The target was a ParB-like nuclease from Sphingomonadaceae, or possibly one domain of it. Its site combined helices, strands and loops, with both nonpolar and polar side chains on offer to a 68-residue minibinder. All structures and effects on binding described here came from computation, not experiment.

Target sequence: MSTRNERRQRKKQLGRRVLDHPVTKRMKRNLREGGKAATEVFRLEGETPERHLYFDVYSMKKWAEAHGQLVVSTLCWERVNRMRSNGAIDEDRLANHTTKQQMEPIIIGIDAAGPGEDQILDGSHRFFAYAMAASAAGMEGAPLPLPAYALEPAEWRQFLIPRFIAKAMRFDETDDDMSADVADGFRA

Starting binder, the first parent sequence: MAKVIKKLEFSHIYDGKDLSIVMKLYDDDTVEIKVTNKKTGKSKSKKAPADEDFAEFLKSIFKFYEKL

Here is the predicted structure of the unmutated complex.
Amino acid sequence: MSTRNERRQRKKQLGRRVLDHPVTKRMKRNLREGGKAATEVFRLEGETPERHLYFDVYSMKKWAEAHGQLVVSTLCWERVNRMRSNGAIDEDRLANHTTKQQMEPIIIGIDAAGPGEDQILDGSHRFFAYAMAASAAGMEGAPLPLPAYALEPAEWRQFLIPRFIAKAMRFDETDDDMSADVADGFRA
Amino acid sequence: MAKVIKKLEFSHIYDGKDLSIVMKLYDDDTVEIKVTNKKTGKSKSKKAPADEDFAEFLKSIFKFYEKL
């Protein structure tokens, strides 16, 4: 059984491990470059919390714009219906969907939801808004040109945030293993 | 003269047609799309305010796809 001093030392060592980690340093650079919005993290839920994936969206978008190949994403109505029924869509974000917003390609992670299972890593609301516009235009089921960056596993894996860092930054449920000072230091 | 601040360029095989799509955002808040059938060289384009309702913009694009 750990002593009180041993538990305190382990928390301090975990805090240092988080703050010194290259991913934490990258997220701090994102904050300096693009403010709070540039620290956005996408959580892809796995079957258990241990299998959740966390993506550094700002860095991924910058990399995709610089190195990615722009392709057409085929609209899939089964995915639209699944997103609607799962509550994955914030209806308030769909208001005032404009042509300008579609100048931002979505990002798809090839095999990110499992072998043969691609996942939208950024732009789920743009994808859904596209589908609603197509439906309103009488074109549901038509293959429409939604631009996307499709990232291979070797490409999107570089933007994963290790789970212990994601927990420390409170992108998951609250974790008692990290002090408030560590979390505040990241956000400041 | 308005300046291009963002450009997307990609291809789409649609109904046996090999289409080239170029989308541009200008600094005066207009969006332009040009679709070209690569085999015939025929093209169609549309400019619109960037705040135009996307459903209306999309109807025009689909008409380009059908006619080219």

## Trial 1: L8K

Introduced into the binder, L8K gave a compromised predicted affinity. Strand residue Leu8 had packed against the target's Leu70, Met103 and Pro105. Lysine formed a salt bridge to target Glu65 but left Met103, and the binder's Lys6 and Ala50 lost hydrogen bonds. The new charge pair apparently could not repay these losses.

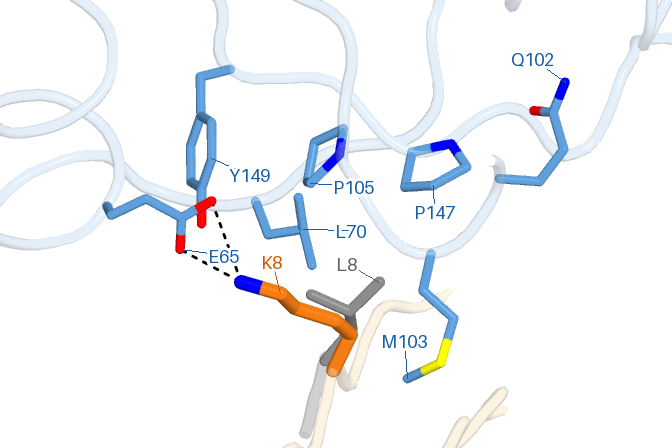
L8K near target Glu65, Leu70, Met103 and Pro105, with the old side chain gray, the new one orange and target residues blue. Throughout, dashed lines are the polar contacts of just the one model drawn; the text goes by what most predictions agree on, which may be fewer bonds.

## Trial 2: A50Q

The A50Q variant was predicted to bind about as strongly as the parent sequence. Loop residue Ala50 had made backbone hydrogen bonds with target Thr99 and Lys100, whereas glutamine only grazed Lys100. Binder Glu52 also lost its bonds to Thr99, while Asp29 gained packing on Lys100. The contacts did not explain why this cost so little.

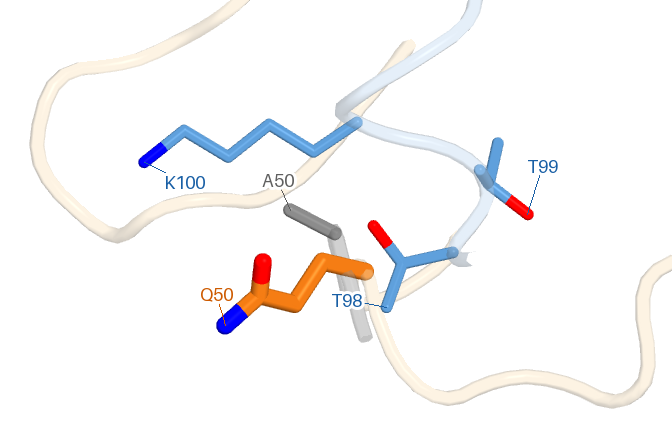
A50Q beside target Thr98, Thr99 and Lys100.

## Trial 3: L58I

Compared with the parent sequence, the binder carrying L58I showed no real change in computed affinity. Like leucine, isoleucine at this helix position touched target Tyr130, Ala133 and Ala134, and it also reached Leu144. The similarly sized side chains seemed interchangeable.

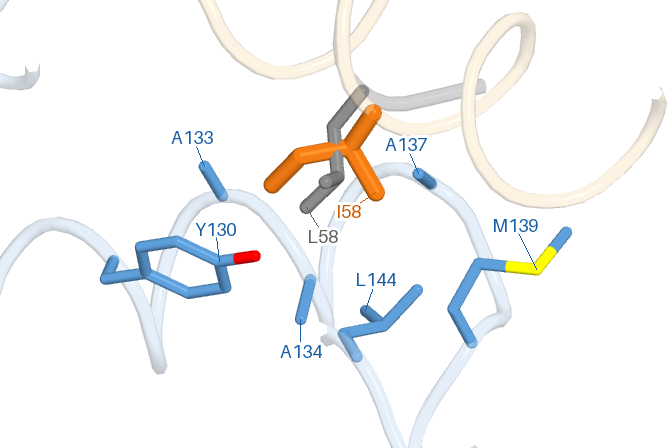
L58I among target Tyr130, Ala133, Ala134 and Leu144.

## Trial 4: E52M

When E52M was made, predicted binding went down. Both residues hydrogen-bonded to target Thr99 through the loop backbone, so the contacts offered no explanation. An exposed position may simply have suited a charged side chain better.

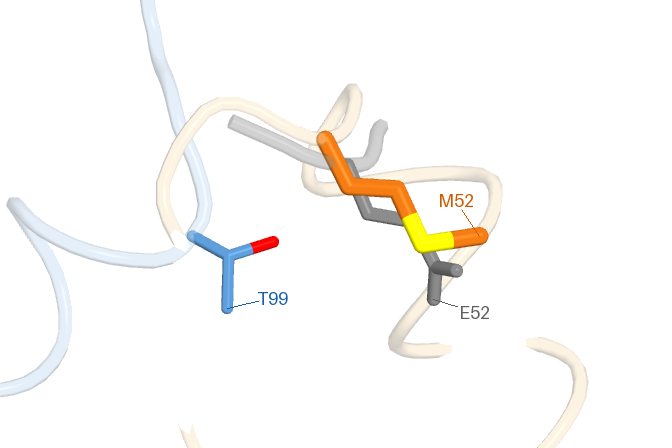
E52M next to target Thr99.

## Trial 5: A50F, D51F and L58F

Together, A50F, D51F and L58F severely compromised the predicted affinity. The binder's loop lost its hydrogen bonds to target Thr99 and Lys100, Phe51 made no lasting contact, and Phe58 held Tyr130 and Ala133 but not Ala134. The added bulk may have unseated the binder, though no single mutation could be blamed.

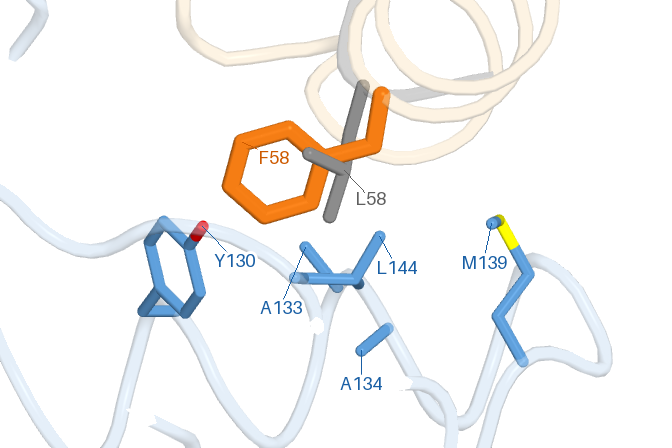
L58F near target Tyr130, Ala133 and Ala134.

## Trial 6: S11N, V31I and L58I

The variant with S11N, V31I and L58I appeared in the model to bind about as strongly as the parent sequence. Asn11, like serine, just brushed target Val72. Ile31 kept target Thr99 and traded Met103 for Lys100, while Ile58 let go of Ala134. These conservative mutations seemed mostly to reshuffle contacts.

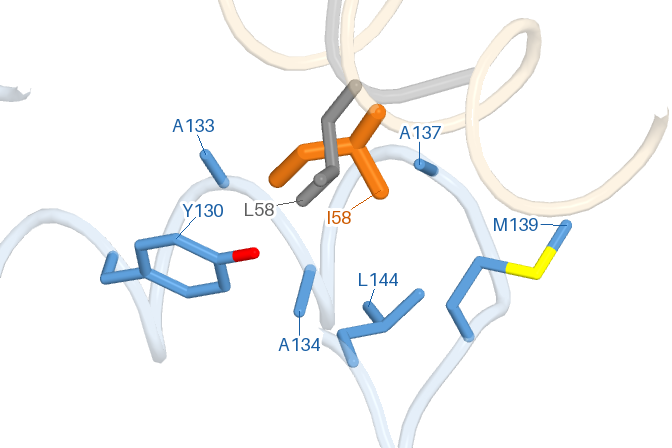
L58I facing target Tyr130, Ala133 and Ala134.

## Trial 7: L25R

Relative to the parent sequence, the binder carrying L25R lost predicted affinity. Strand residue Leu25 had rested on target Lys100 and Met103. Arginine gave up Met103 and placed a positive charge near Lys100, whose salt bridge with binder Asp29 disappeared. Lost packing and repulsion probably both contributed.

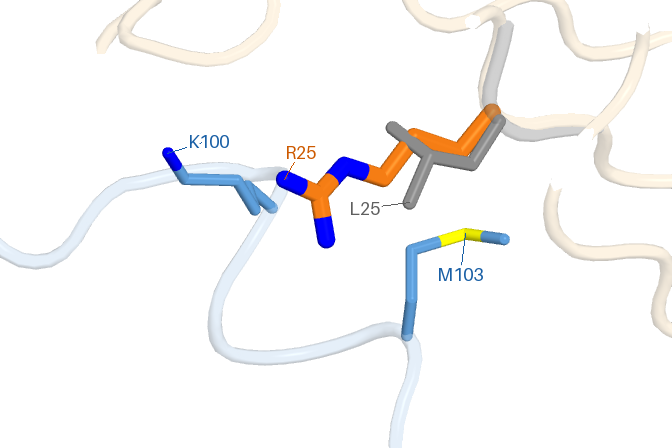
L25R beside target Lys100 and Met103.

## Trial 8: M23K, I33A and K59I

With M23K, I33A and K59I, predicted binding went up. On its strand, Lys23 preserved methionine's packing against target Met103 and added a hydrogen bond to Gln102, as a long chain with a polar tip can. On the helix, Ile59 covered target Ala133 as well as the Ala137 that lysine had touched. Position 33 had no stable target contact before or after.

The binder's loop also gained hydrogen bonds to target Thr98 and Thr99, although some packing was lost elsewhere. The credit could not be divided among the mutations, and all three entered the new parent sequence.

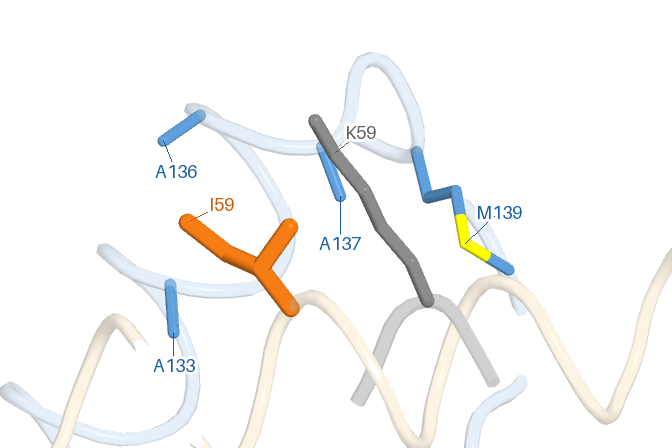
K59I near target Ala133, Ala136, Ala137 and Met139.

## Trial 9: L58S

Introduced into this new parent sequence, L58S improved the computed affinity. Leu58 had by now been lying against target Gln102, Tyr130 and Ala133. Serine exchanged that packing for a hydrogen bond to Gln102, suggesting that a small hydroxyl suited the neighboring amide better than a hydrocarbon did. L58S was carried forward.

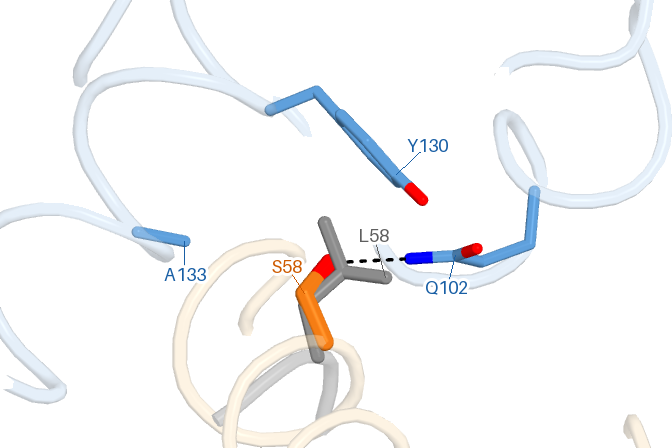
L58S with target Gln102, Tyr130 and Ala133.

## Trial 10: K24Q, D51P and F57S

The variant combining K24Q, D51P and F57S was predicted to bind far less strongly than the parent sequence, and it could not be placed reliably on the target. Binder Lys24 and Asp51 had been marginal contacts, but Phe57 had packed on target Thr99 and Gln102. Removing that ring or constraining the loop with proline were plausible, unseparated causes.

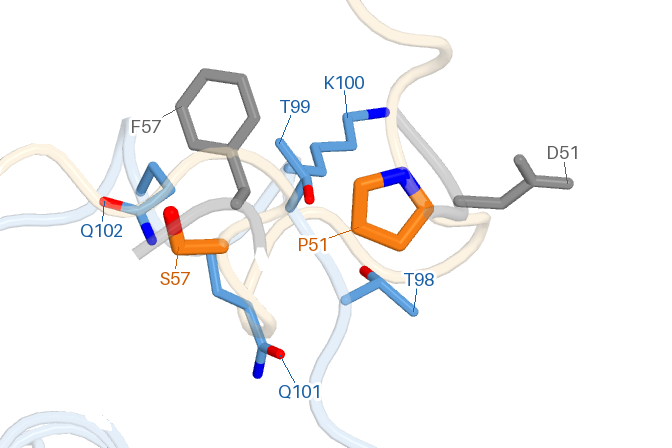
F57S and D51P laid onto the earlier design's pose, near target Thr98, Thr99 and Gln102.

## Trial 11: L25Q, D51E and F54I

Against the parent sequence, the binder carrying L25Q, D51E and F54I showed a large loss of modelled affinity. Gln25 still touched target Met103, and Glu51 gained a salt bridge to Lys100 as binder Asp29 lost its own. Ile54, in the helix, picked up target Thr99 but missed Gln101, Ala129 and Tyr130, which phenylalanine had reached. The missing ring was a likely culprit, though untested alone.

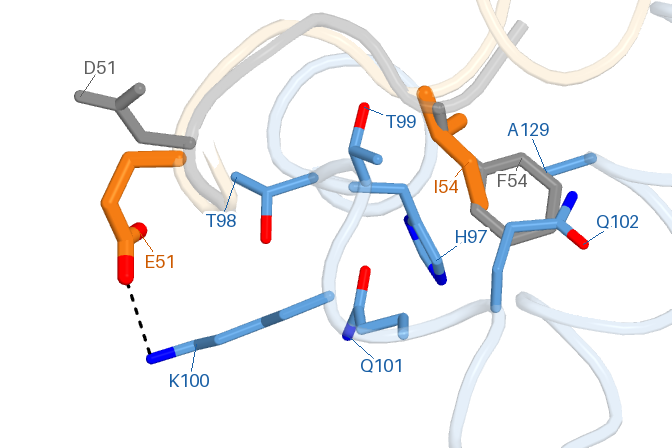
F54I and D51E by target His97, Lys100, Gln101, Gln102 and Ala129.

## Trial 12: L8Q

Making L8Q lowered predicted binding. Glutamine hydrogen-bonded to the backbone of target Gln102 but abandoned leucine's packing on Met103 and Pro105. As with lysine, a polar contact seemed a poor substitute at this nonpolar patch.

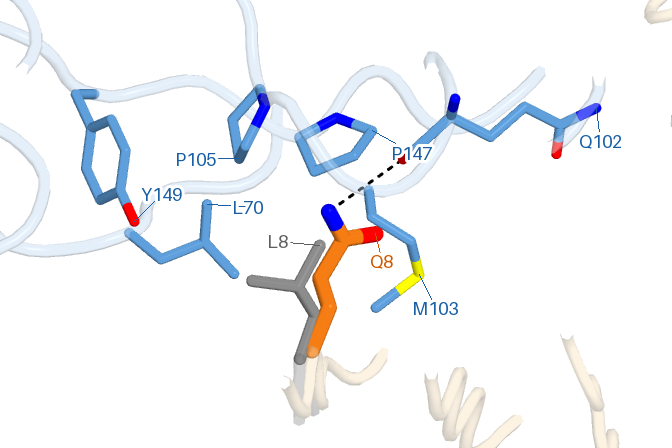
L8Q near target Gln102, Met103 and Pro105.

## Trial 13: K6Y, L8F and F57R

Introduced together, K6Y, L8F and F57R gave a greatly compromised predicted affinity, with no trustworthy bound arrangement. They replaced Lys6, which had bonded to target Glu65 and the Met103 backbone, along with the packing residues Leu8 and Phe57. Their separate effects remained unknown.

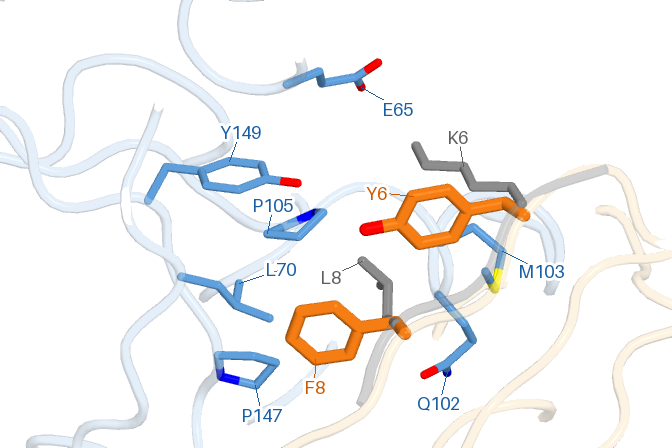
L8F and K6Y laid onto the earlier design's pose, near target Glu65, Met103 and Pro105.

## Trial 14: L25D

The L25D variant was expected to bind less strongly than the parent sequence. Aspartate left target Met103 and scarcely reached Lys100. Binder Phe10 and Ile21 picked up Met103, but Lys6 lost it, and Lys23 switched its hydrogen bond from Gln102 to the Lys100 backbone. Since either charge at position 25 had hurt, nonpolar packing seemed to be what mattered.

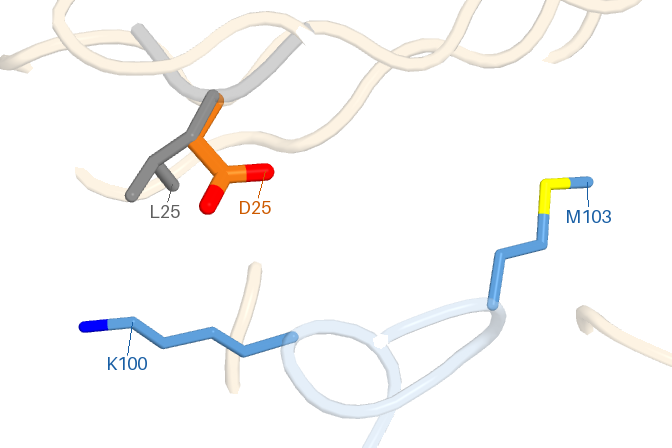
L25D beside target Lys100 and Met103.

## Trial 15: K6R

Compared with the parent sequence, the binder carrying K6R showed essentially unchanged predicted affinity. Arginine kept this strand position's salt bridge to target Glu65 and its hold on Met103, and added a hydrogen bond to Tyr149. Either long, positive side chain apparently served, and lysine was retained.

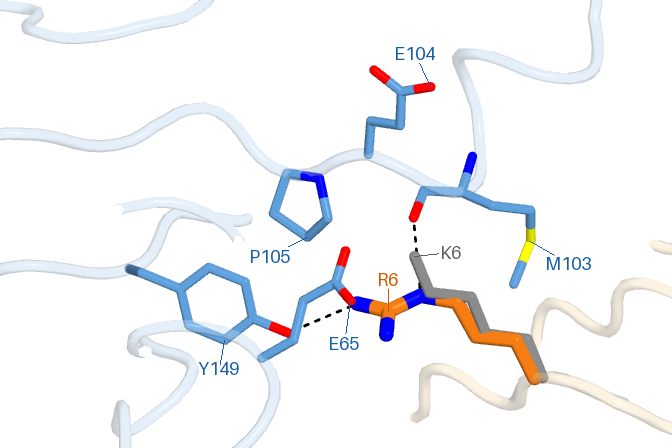
K6R among target Glu65, Met103 and Tyr149.

## Trial 16: F62K

When F62K was made, computed binding fell sharply, and the model found no convincing complex. Helix residue Phe62 had nestled among target Tyr130, Ala133, Ala134, Met139 and Leu144. Lysine would presumably have lost the ring's fit and brought a charge into a hydrophobic pocket.

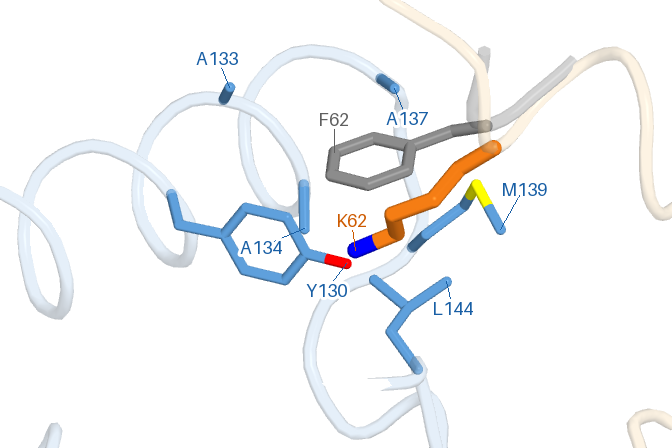
F62K laid onto the earlier design's pose, among target Tyr130, Ala134, Met139 and Leu144.

## Trial 17: E66W

Introduced into the binder, E66W compromised the predicted affinity. Near the helix end, glutamate and tryptophan both touched only target Met139. The larger ring found no new partner, but the contacts left the decline unexplained.

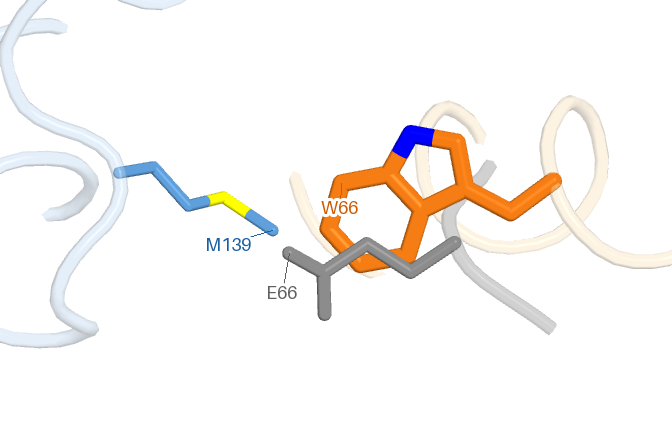
E66W next to target Met139.

## Trial 18: F62W

The F62W variant was predicted to bind much less strongly than the parent sequence. Of phenylalanine's partners, tryptophan kept only target Met139. Binder His12 and Tyr14 also lost target Leu144, and His12 its hydrogen bond to the Pro143 backbone. The pocket seemed to demand the right size as well as hydrophobicity.

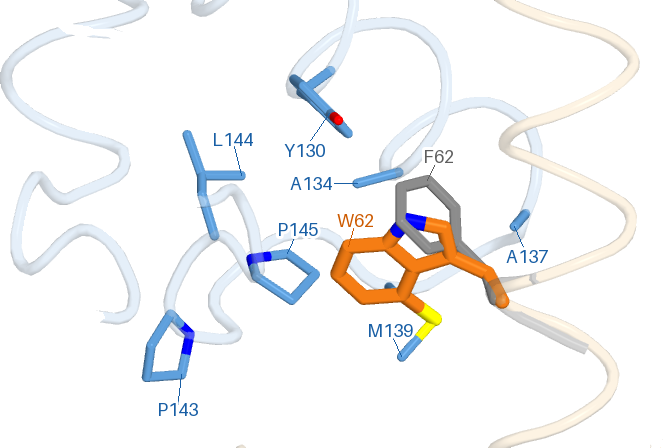
F62W near target Tyr130, Met139, Pro143 and Leu144.

## What the target wanted

The best design came from trial 9 and carried M23K, I33A, L58S and K59I. It was predicted to bind far better than the starting binder, with a confidently modelled interface.

Final sequence: MAKVIKKLEFSHIYDGKDLSIVKKLYDDDTVEAKVTNKKTGKSKSKKAPADEDFAEFSISIFKFYEKL

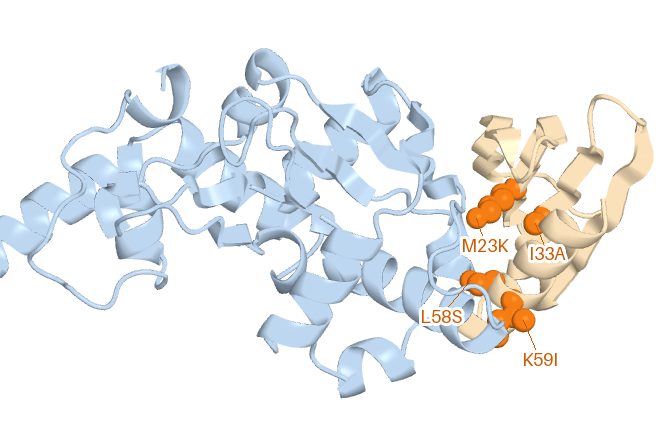
The final complex, with the target pale blue, the binder pale orange and side chains that differ from the start as orange spheres.

The predictions favored well-fitted nonpolar side chains on the binder: phenylalanine at 62 in the pocket by target Tyr130 and Leu144, and leucine at 8 and 25 against target Met103. Binder Phe54 and Phe57 also looked worth keeping, though they were only changed alongside other positions. Binder Phe10, His12 and Tyr14 covered the target's Pro143 to Pro147 stretch but went untested.

Polar groups were favored in specific places: lysine or arginine at binder position 6 for target Glu65, and serine at 58 for target Gln102. Binder Lys23, also bonded to Gln102, and Ile59, over the target's alanines, were supported only as part of a combination.

The predictions argued against a charge or a larger ring at binder position 62, polar replacements at 8, charges at 25, and swapping Glu52 or Glu66 for the hydrophobic residues tried. A new hydrogen bond or salt bridge was often not enough when it displaced good packing.